The target is a bacterial DUF2914 domain-containing protein: MSCTRVGLADTEKNTLKLVHAVMCEEIENYLPVYPAVVFSIAQEKIICFTTFDPVPETMDIFHKWYKRDHLVSLAKLTLKPPKWSSFSSMQLRNLDKGPWRVDIENADGLILKTLRFSISD

The starting antibody Fv, numbered sequentially along its heavy (H:) and light (L:) chains: VH: QVQLVQSGAEVKKPGASVKVSCKGSGYTFTDYYMHWVRQAPGQRLEWIGEIDAEDGETKYNQKFKGRVTLTVDISASTAYMELSSLRSEDTAVYYCARLADLYSLAIWGQGTLVTVSS VL: DVVMTQSPLSLPVTPGEPASISCRSSQSLSDSNGVSYLNWYLQKPGQSPQLLIYGVSTRASGVPDRFSGSGSGTDFTLKISRVEAEDVGVYYCMQGLDYPDTFGQGTKVEIK

A model of the two together, with the target as the first chain:
């Protein structure tokens, strides 16, 4: 049910929506480059890239980086209307091989998407 | 509920080896890294190494490289630390500890005193 | 190796009064996302260490809210708002950013 007094778009079109999420090696011109699901340990940095469209209001989301089931890092990313791309990255330490994931969460802790990947020789 | 139970105290002579066990219960053993830490009398805690309980991959503090071996027995839910070529300065309480969030060590064994004396 | 330096090394306290422990690292403990890998442990007399605080300020399960952590970069603080008799023991900071993991010297808290 729309709550607008002036006939603006309904509330479903104003809901935060994740439209793109990928793990990649680089960012060029605000776009992810060399997306993958297996990365070499020699790649010193790995990136999680997300795009939200629409973004209804200034708000936060999180990239939570896990190795197996243990939280290793998290990034708080502030989104601004009407559309926002952002990224977080991890520098890879020696011997950080194995299965990883990034959970993309809203401010309430709801997981919007999980990106699984691995790091190998 | 979640517990790490270590083997009992050991007395060794210089040049010998010791193998300390750490049995995990109350959780899925292969889901977690196991760390080993020691504490000599009156001294700070000292990290020895870690082992991935699923595939046995290890990292060691370079101070102990060549003398320490970490292993696991998945079927027994047990991790082991073996230290060879013992010296008197290896006298310490040895702890196992399970890795948790942000590289913290949330669950610790009760400790195993290893005494090295002539 | 990252050197962790605590002060004071001995901290006698009166029950009910606050306590504060400082920990300094020889290099920043922050990753590229701004997370700092600084953890605090308490070793009570005759016991194994127990995790108090991880990630600078997050209390471990079951840790009373009189314990709080703060800091960033290379300077970190553990505070106990009102010390109780059960809080006696040696407090250690630990960094988990770079191998090997390293601990501070410890701060012995005791009732005077």
């Amino acid at each position: 049910m729309s709550c607008t007094r002036v006939g603006l778009a309904d509330t479903e079109k104003n809901t935060l929506k994740l439209v793109h999420a990928v793990m990649c090696e680089e960012i060029e011109n605000y776009l992810p480059v060399y997306p993958a699901v297996v990365f070499s340990i020699a790649q010193e940095k790995i990136i999680c890239f997300t795009t939200f469209d629409p973004v209804p209001e200034t708000m936060d989301i999180f990239h939570k980086w896990y190795k197996r089931d243990h939280l290793v890092s998290l990034a708080k990313l502030t989104l601004k209307p009407p559309k926002w791309s952002s990224f977080s990255s991890m520098q890879l330490r020696n011997l950080d091989k194995g299965p990883w994931r990034v959970d993309i969460e809203n401010a309430d802790g709801l997981i919007l998407k999980t990106l699984r990947f691995s790091i190998s020789d | 509920q979640v517990q790490l139970v270590q083997s009992g105290a050991e007395v060794k002579k210089p040049g010998a080896s010791v193998k300390v066990s750490c049995k995990g219960s109350g959780y899925t053993f292969t889901d977690y890294y196991m760390h080993w830490v020691r504490q000599a009398p009156g001294q700070r805690l000292e990290w020895i190494g870690e082992i991935d309980a699923e595939d046995g991959e290890t990292k060691y503090n370079q101070k102990f490289k060549g003398r320490v071996t970490l292993t696991v027995d998945i079927s027994a839910s047990t991790a082991y630390m073996e230290l060879s070529s013992l010296r008197s300065e290896d006298t310490a309480v040895y702890y196992c500890a399970r890795l948790a969030d942000l590289y913290s060590l949330a669950i610790w064994g009760q400790g195993t005193l290893v005494t090295v004396s002539s | 190796d990252v050197v962790m330096t605590q002060s004071p090394l001995s901290l006698p306290v009166t029950p009910g009064e606050p306590a504060s422990i400082s920990c300094r690292s020889s290099q920043s403990l922050s990753d590229s996302n701004g997370v700092s890998y600084l953890n605090w442990y308490l070793q009570k007399p005759g016991q194994s260490p127990q995790l108090l605080i991880y990630g600078v300020s997050t209390r471990a399960s079951g840790v009373p809210d009189r314990f709080s952590g703060s800091g960033s970069g290379t300077d970190f603080t553990l505070k106990i708002s009102r010390v109780e008799a059960e809080d006696v023991g040696v407090y250690y900071c630990m960094q988990g950013l770079d191998y090997p993991d390293t601990f501070g010297q410890g701060t012995k808290v005791e009732i005077k």

Every structure and effect described here comes from computational prediction, not from measurement.

Q: What does L:p.Asn33Lys do to the starting design?

A: It is predicted to be severely damaging. L:Asn33, in CDR-L1, hydrogen-bonds to target Ser73 and the Ser89 backbone while resting against Ala75. With lysine, the complex cannot be modelled reliably. A long, charged side chain probably cannot reproduce the short amide's bonds.

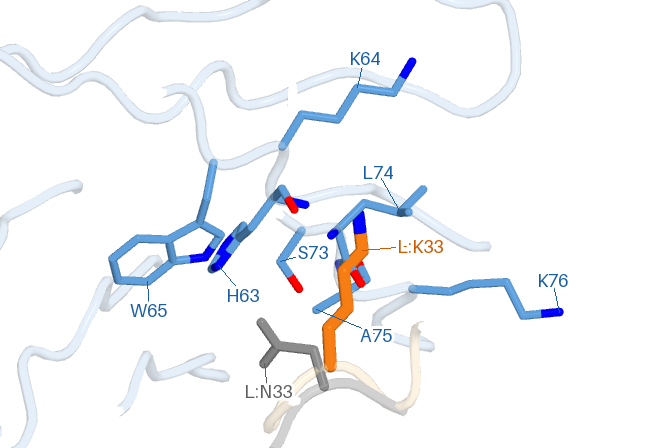
L:p.Asn33Lys laid onto the earlier pose, with the old side chain gray, the new one orange and target residues, including Ser73 and Ala75, blue. These views use one predicted model apiece and draw its polar contacts as dashes; the discussion ignores those that don't recur across predictions.

Q: How does H:p.Ala100Leu fare alongside L:p.Asp98Tyr?

A: The pair is predicted to impair binding greatly. In CDR-H3, H:Leu100 only grazes target His70, as alanine does. In CDR-L3, L:Tyr98 loses the aspartate's faint contact with target Arg93. Both add bulk without adding contact, though the mixed changes elsewhere leave the size of the drop unexplained.

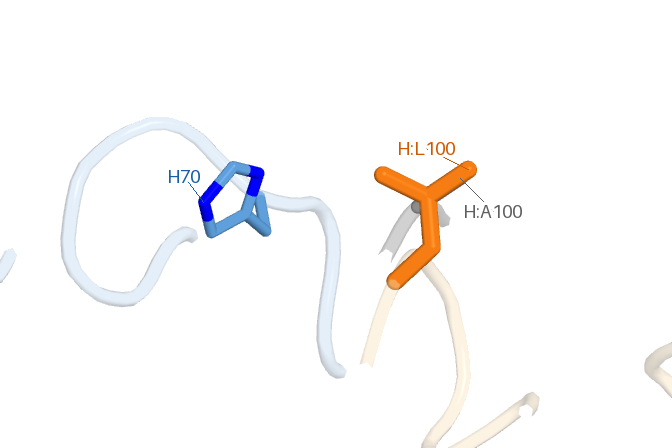
H:p.Ala100Leu beside target His70.

Q: What about H:p.Lys59Leu with H:p.Ala100Tyr?

A: This variant is predicted to be highly damaging. Beforehand, H:Lys59 in CDR-H2 lies against target Leu95 and H:Ala100 brushes target His70; afterwards, no dependable arrangement emerges. Position H:100 may need to stay small, but neither larger residue is tested alone.

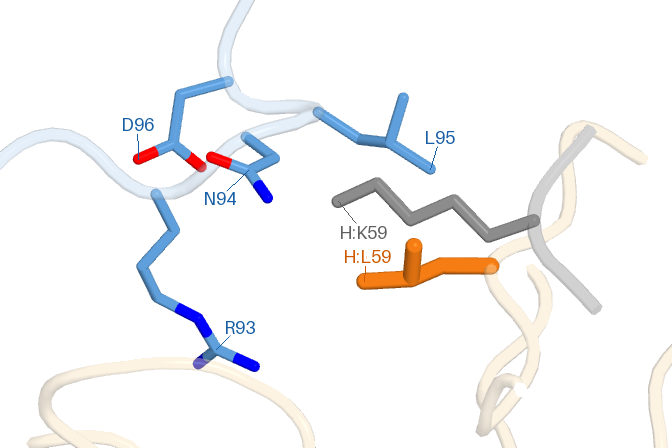
H:p.Lys59Leu near target Asn94 and Leu95.

Q: What happens with H:p.Thr58Asn and H:p.Lys59Asn?

A: They are predicted to be tolerated, with no real gain, so the starting design stays. H:Asn58 remains at the fringe of target Leu95, and H:Asn59 sits against it as lysine does. That contact apparently needs no positive charge.

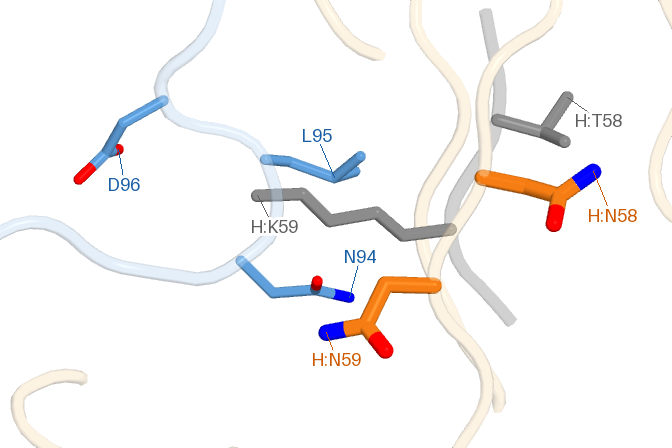
H:p.Thr58Asn and H:p.Lys59Asn with target Asn94, Leu95 and Asp96.

Q: How do H:p.Glu57Trp and L:p.Asp98Tyr compare with the starting design?

A: Together they are predicted to impair binding. In CDR-H2, tryptophan trades the salt bridge between H:Glu57 and target Lys97 for packing against target Leu95 and Lys97. L:Tyr98 again finds no lasting partner. Losing the charge pair is a plausible cost, although the tyrosine may share the blame.

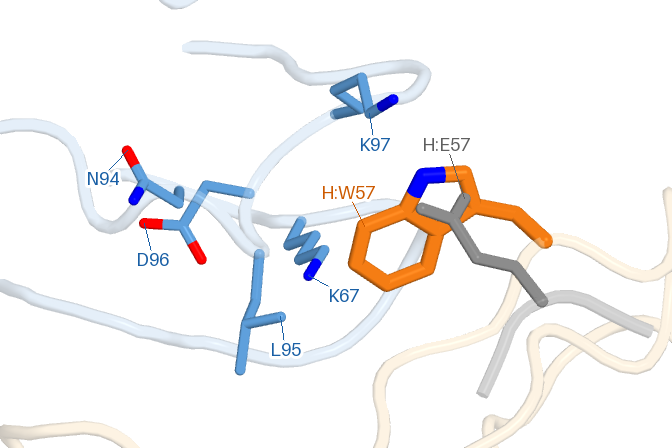
H:p.Glu57Trp beside target Leu95 and Lys97.

Q: What comes of combining H:p.Glu54Tyr and H:p.Leu99Glu?

A: The combination is predicted to be advantageous and becomes the best design so far. In CDR-H2, H:Tyr54 gives up a salt bridge to target Arg68 but still lies against it, as aromatic rings often do with arginine. In CDR-H3, leucine's marginal contact with target His70 gives way to a salt bridge between H:Glu99 and target Lys67.

Nearby, H:Tyr33 gains packing and a backbone hydrogen bond at target Leu95, and H:Asp31 is no longer close to the like-charged target Asp69. Either substitution could be responsible, and both are carried forward.

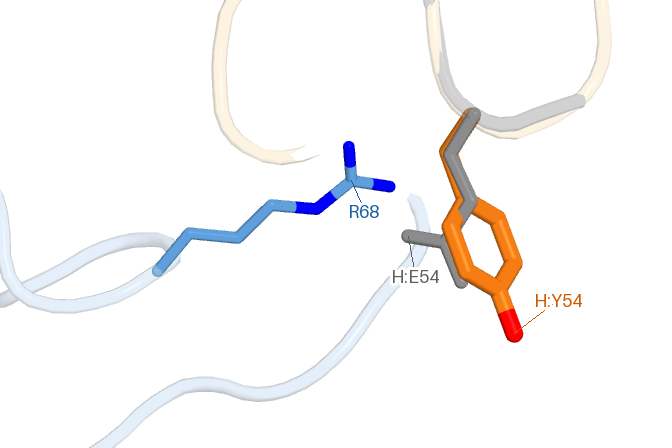
H:p.Glu54Tyr beside target Arg68, with the old binder laid onto the new pose.

Q: On that background, what do H:p.Glu57Asp and L:p.Tyr37Trp do?

A: They are predicted to be damaging. The shorter H:Asp57 keeps the salt bridge to target Lys97 and adds contact with Leu95. In CDR-L1, L:Trp37 leans on target Arg93 but lacks the tyrosine's hydrogen bond to the target Val72 backbone. The missing hydroxyl seems the likelier cause, though it is not isolated.

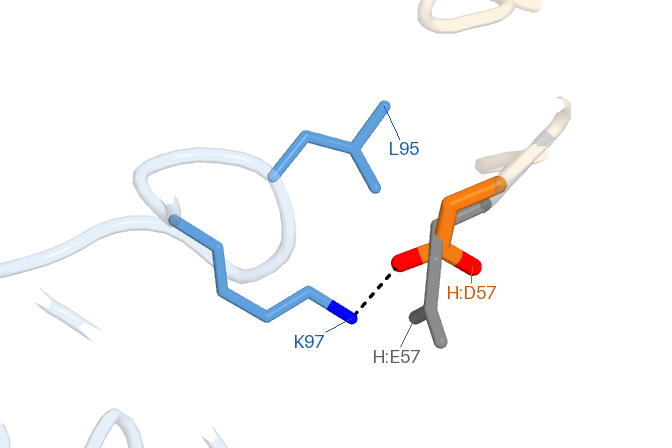
H:p.Glu57Asp with target Leu95 and Lys97.

Q: What is the effect of H:p.Tyr33Arg plus L:p.Asp31Glu?

A: The variant is predicted to impair binding severely, and its placement on the target is uncertain. H:Tyr33, in CDR-H1, normally contacts target Lys67 and Leu95, while L:Asp31, in CDR-L1, hydrogen-bonds to target Ser73. Arginine may be repelled by that lysine, and the longer glutamate may overshoot the serine.

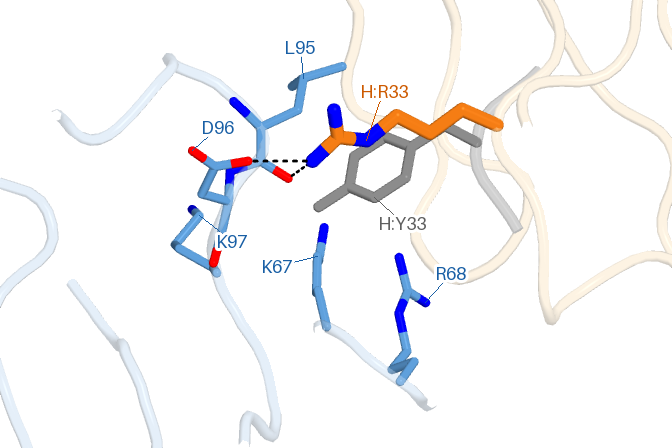
H:p.Tyr33Arg among target Lys67, Arg68, Leu95 and Lys97.

Q: How about H:p.Tyr103Gln with L:p.Val35Glu?

A: These are predicted to be strongly damaging. The ring of H:Tyr103, in CDR-H3, covers target Val72 and Arg93, whereas glutamine scarcely reaches the arginine. In CDR-L1, valine's contact with target Leu74 becomes a glutamate contact with Ser73. Lost packing and a charge at a formerly hydrophobic contact could both contribute.

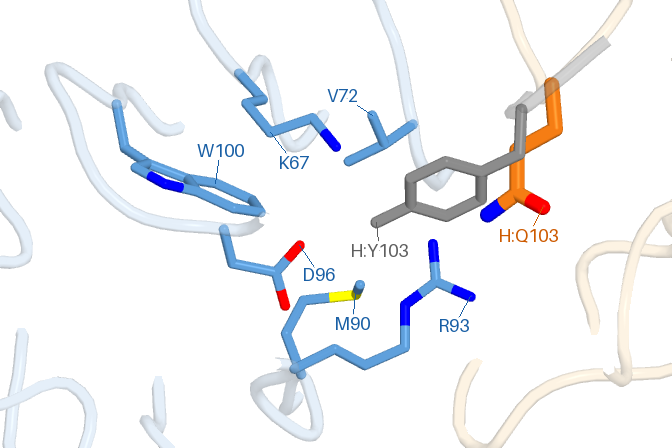
H:p.Tyr103Gln near target Val72, Met90 and Arg93.

Q: What follows from H:p.Thr30His and H:p.Asp52Ile?

A: The pair is predicted to be tolerated but brings no advantage and is not kept. In CDR-H1, histidine loses the threonine's glancing contact with target Arg68. In CDR-H2, isoleucine exchanges a salt bridge to that arginine for hydrophobic contact with target Leu95, which may compensate.

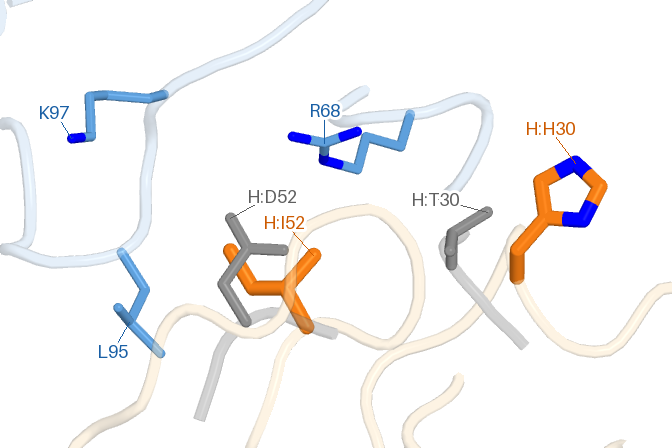
H:p.Thr30His and H:p.Asp52Ile with target Arg68, Leu95 and Lys97.

Q: What does H:p.Asp31Asn do alone?

A: It is predicted to be neutral, leaving the best design so far unchanged. Acid and amide alike only skim target Arg68 and His70, which suggests that charge matters little at this CDR-H1 position.

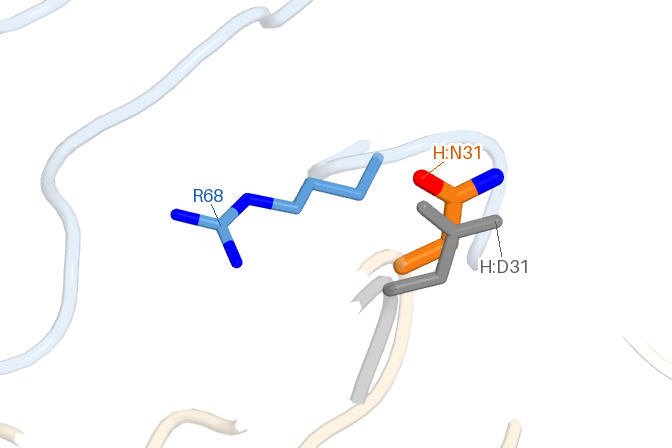
H:p.Asp31Asn beside target Arg68.

Q: And H:p.Asp31Gly together with L:p.Asp31Tyr?

A: This pairing is predicted to impair binding sharply, with no trustworthy model of the complex. H:Asp31 is peripheral, so suspicion falls on replacing L:Asp31, a hydrogen-bond partner of target Ser73, with a bulky ring. Added flexibility from glycine could also play a part.

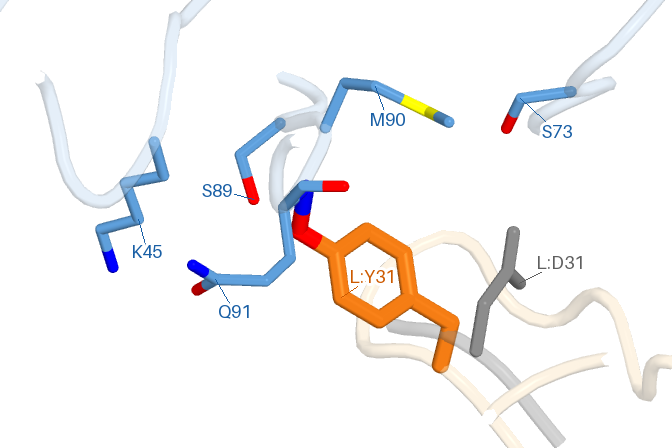
L:p.Asp31Tyr near target Lys45, Ser73 and Ser89.

Q: What if L:p.Asp31Tyr comes with H:p.Tyr32Phe instead?

A: That too is predicted to be severely damaging, and the binding geometry is unresolved. Phenylalanine keeps a ring but lacks the hydroxyl of H:Tyr32, a CDR-H1 residue that touches and hydrogen-bonds to target His70. Still, all three variants replacing L:Asp31 fare very poorly, which points to that aspartate without proving it.

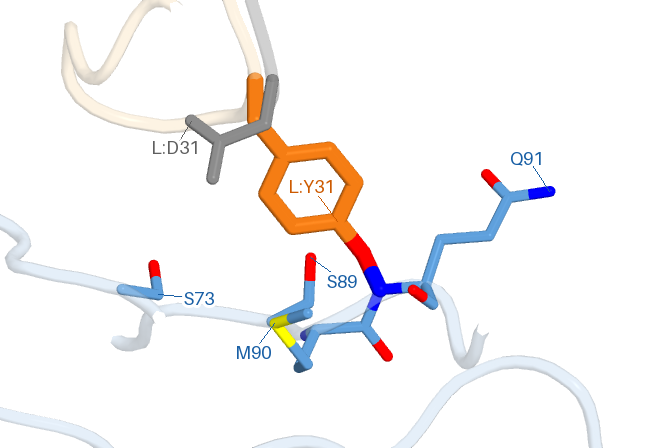
L:p.Asp31Tyr with target Ser73, Ser89, Met90 and Gln91.

Q: How does H:p.Tyr103Arg fare?

A: It is predicted to improve binding and joins the best design so far. Arginine keeps the packing against target Arg93, despite their like charges, and lets go of Val72. Elsewhere, L:Tyr99 gains a hydrogen bond to target Arg93, L:Val35 regains contact with target Ser73, and H:Glu99 loses its salt bridge to target Lys67.

The flat ends of two arginines can stack, so arginine may offer a broad surface here, as tyrosine does and the smaller glutamine does not. The contacts only partly explain the gain.

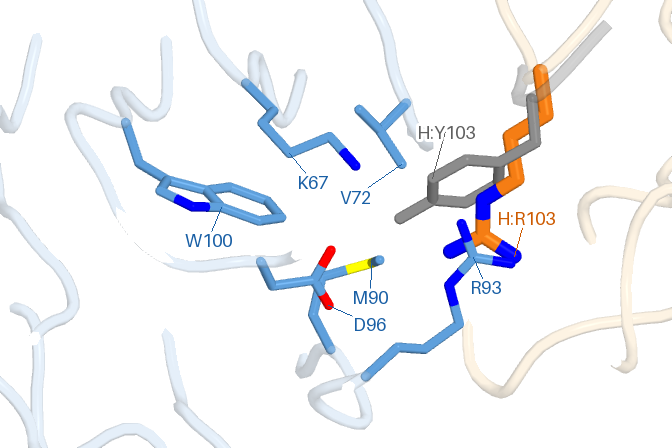
H:p.Tyr103Arg near target Val72, Arg93 and Asp96.

Q: What is the effect of L:p.Asn33Pro?

A: Proline is predicted to be highly damaging, and no reliable complex results. Its ring cannot supply the asparagine's hydrogen bonds to target Ser73 and Ser89, and it may distort the loop. Given the lysine result, this site seems to want a compact polar amide.

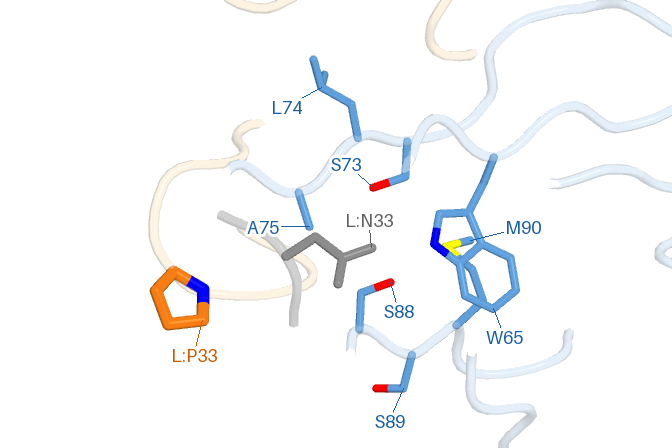
L:p.Asn33Pro laid onto the earlier pose, near target Ser73, Ala75 and Ser89.

Q: What does L:p.Leu97Phe do?

A: The substitution is predicted to be advantageous and is kept. In CDR-L3, leucine only brushes target Arg93, and phenylalanine has no consistent target contact, so the contacts do not explain the result. An indirect effect on loop shape is possible.

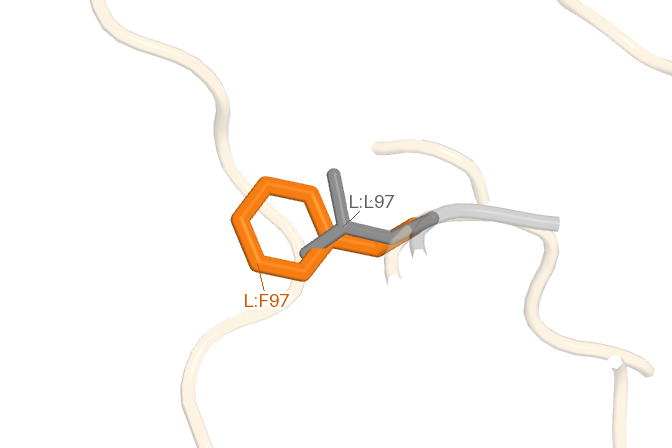
L:p.Leu97Phe, with no target residue close enough to be drawn.

The overall best design carries H:p.Glu54Tyr, H:p.Leu99Glu, H:p.Tyr103Arg and L:p.Leu97Phe. Together they are predicted to improve binding greatly over the start, with a confidently modelled interface.

Its sequence is: VH: QVQLVQSGAEVKKPGASVKVSCKGSGYTFTDYYMHWVRQAPGQRLEWIGEIDAYDGETKYNQKFKGRVTLTVDISASTAYMELSSLRSEDTAVYYCAREADLRSLAIWGQGTLVTVSS VL: DVVMTQSPLSLPVTPGEPASISCRSSQSLSDSNGVSYLNWYLQKPGQSPQLLIYGVSTRASGVPDRFSGSGSGTDFTLKISRVEAEDVGVYYCMQGFDYPDTFGQGTKVEIK

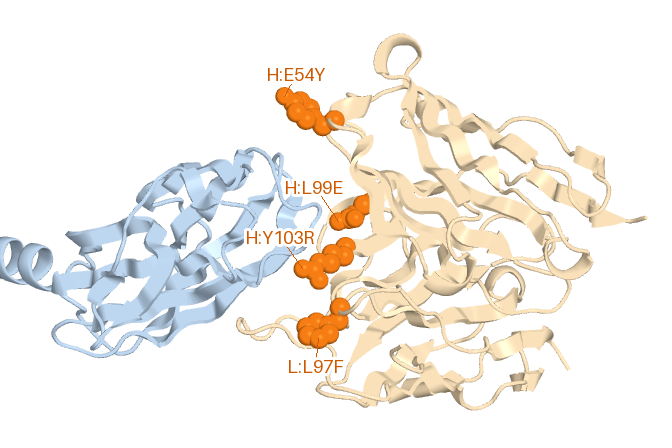
The whole final complex, with the target pale blue, the binder pale orange and side chains that differ from the start as orange spheres.

Against this target, the predictions favor keeping the polar contacts of CDR-L1. The clearest case is L:Asn33, whose small amide links target Ser73 and Ser89. Paired substitutions also support a short acid at L:31, a small hydrophobic residue at L:35 and tyrosine at L:37. In CDR-H3, H:Asp101 and H:Leu102 hold the target strand at Leu71, though neither is varied.

Around the target's basic residues, the predictions favor broad, flat side chains: arginine at H:103 and tyrosine at L:99 against Arg93, and tyrosine at H:33 against Lys67 and Leu95. They also favor H:Tyr54 and H:Glu99 as a pair, glutamate at H:57 facing target Lys97, and phenylalanine at L:97. Some change is tolerated at H:30, H:31, H:52, H:58 and H:59. The changes to avoid are lysine or proline at L:33 and, less certainly, larger residues at L:31 or H:100, glutamine at H:103 and tyrosine at L:98.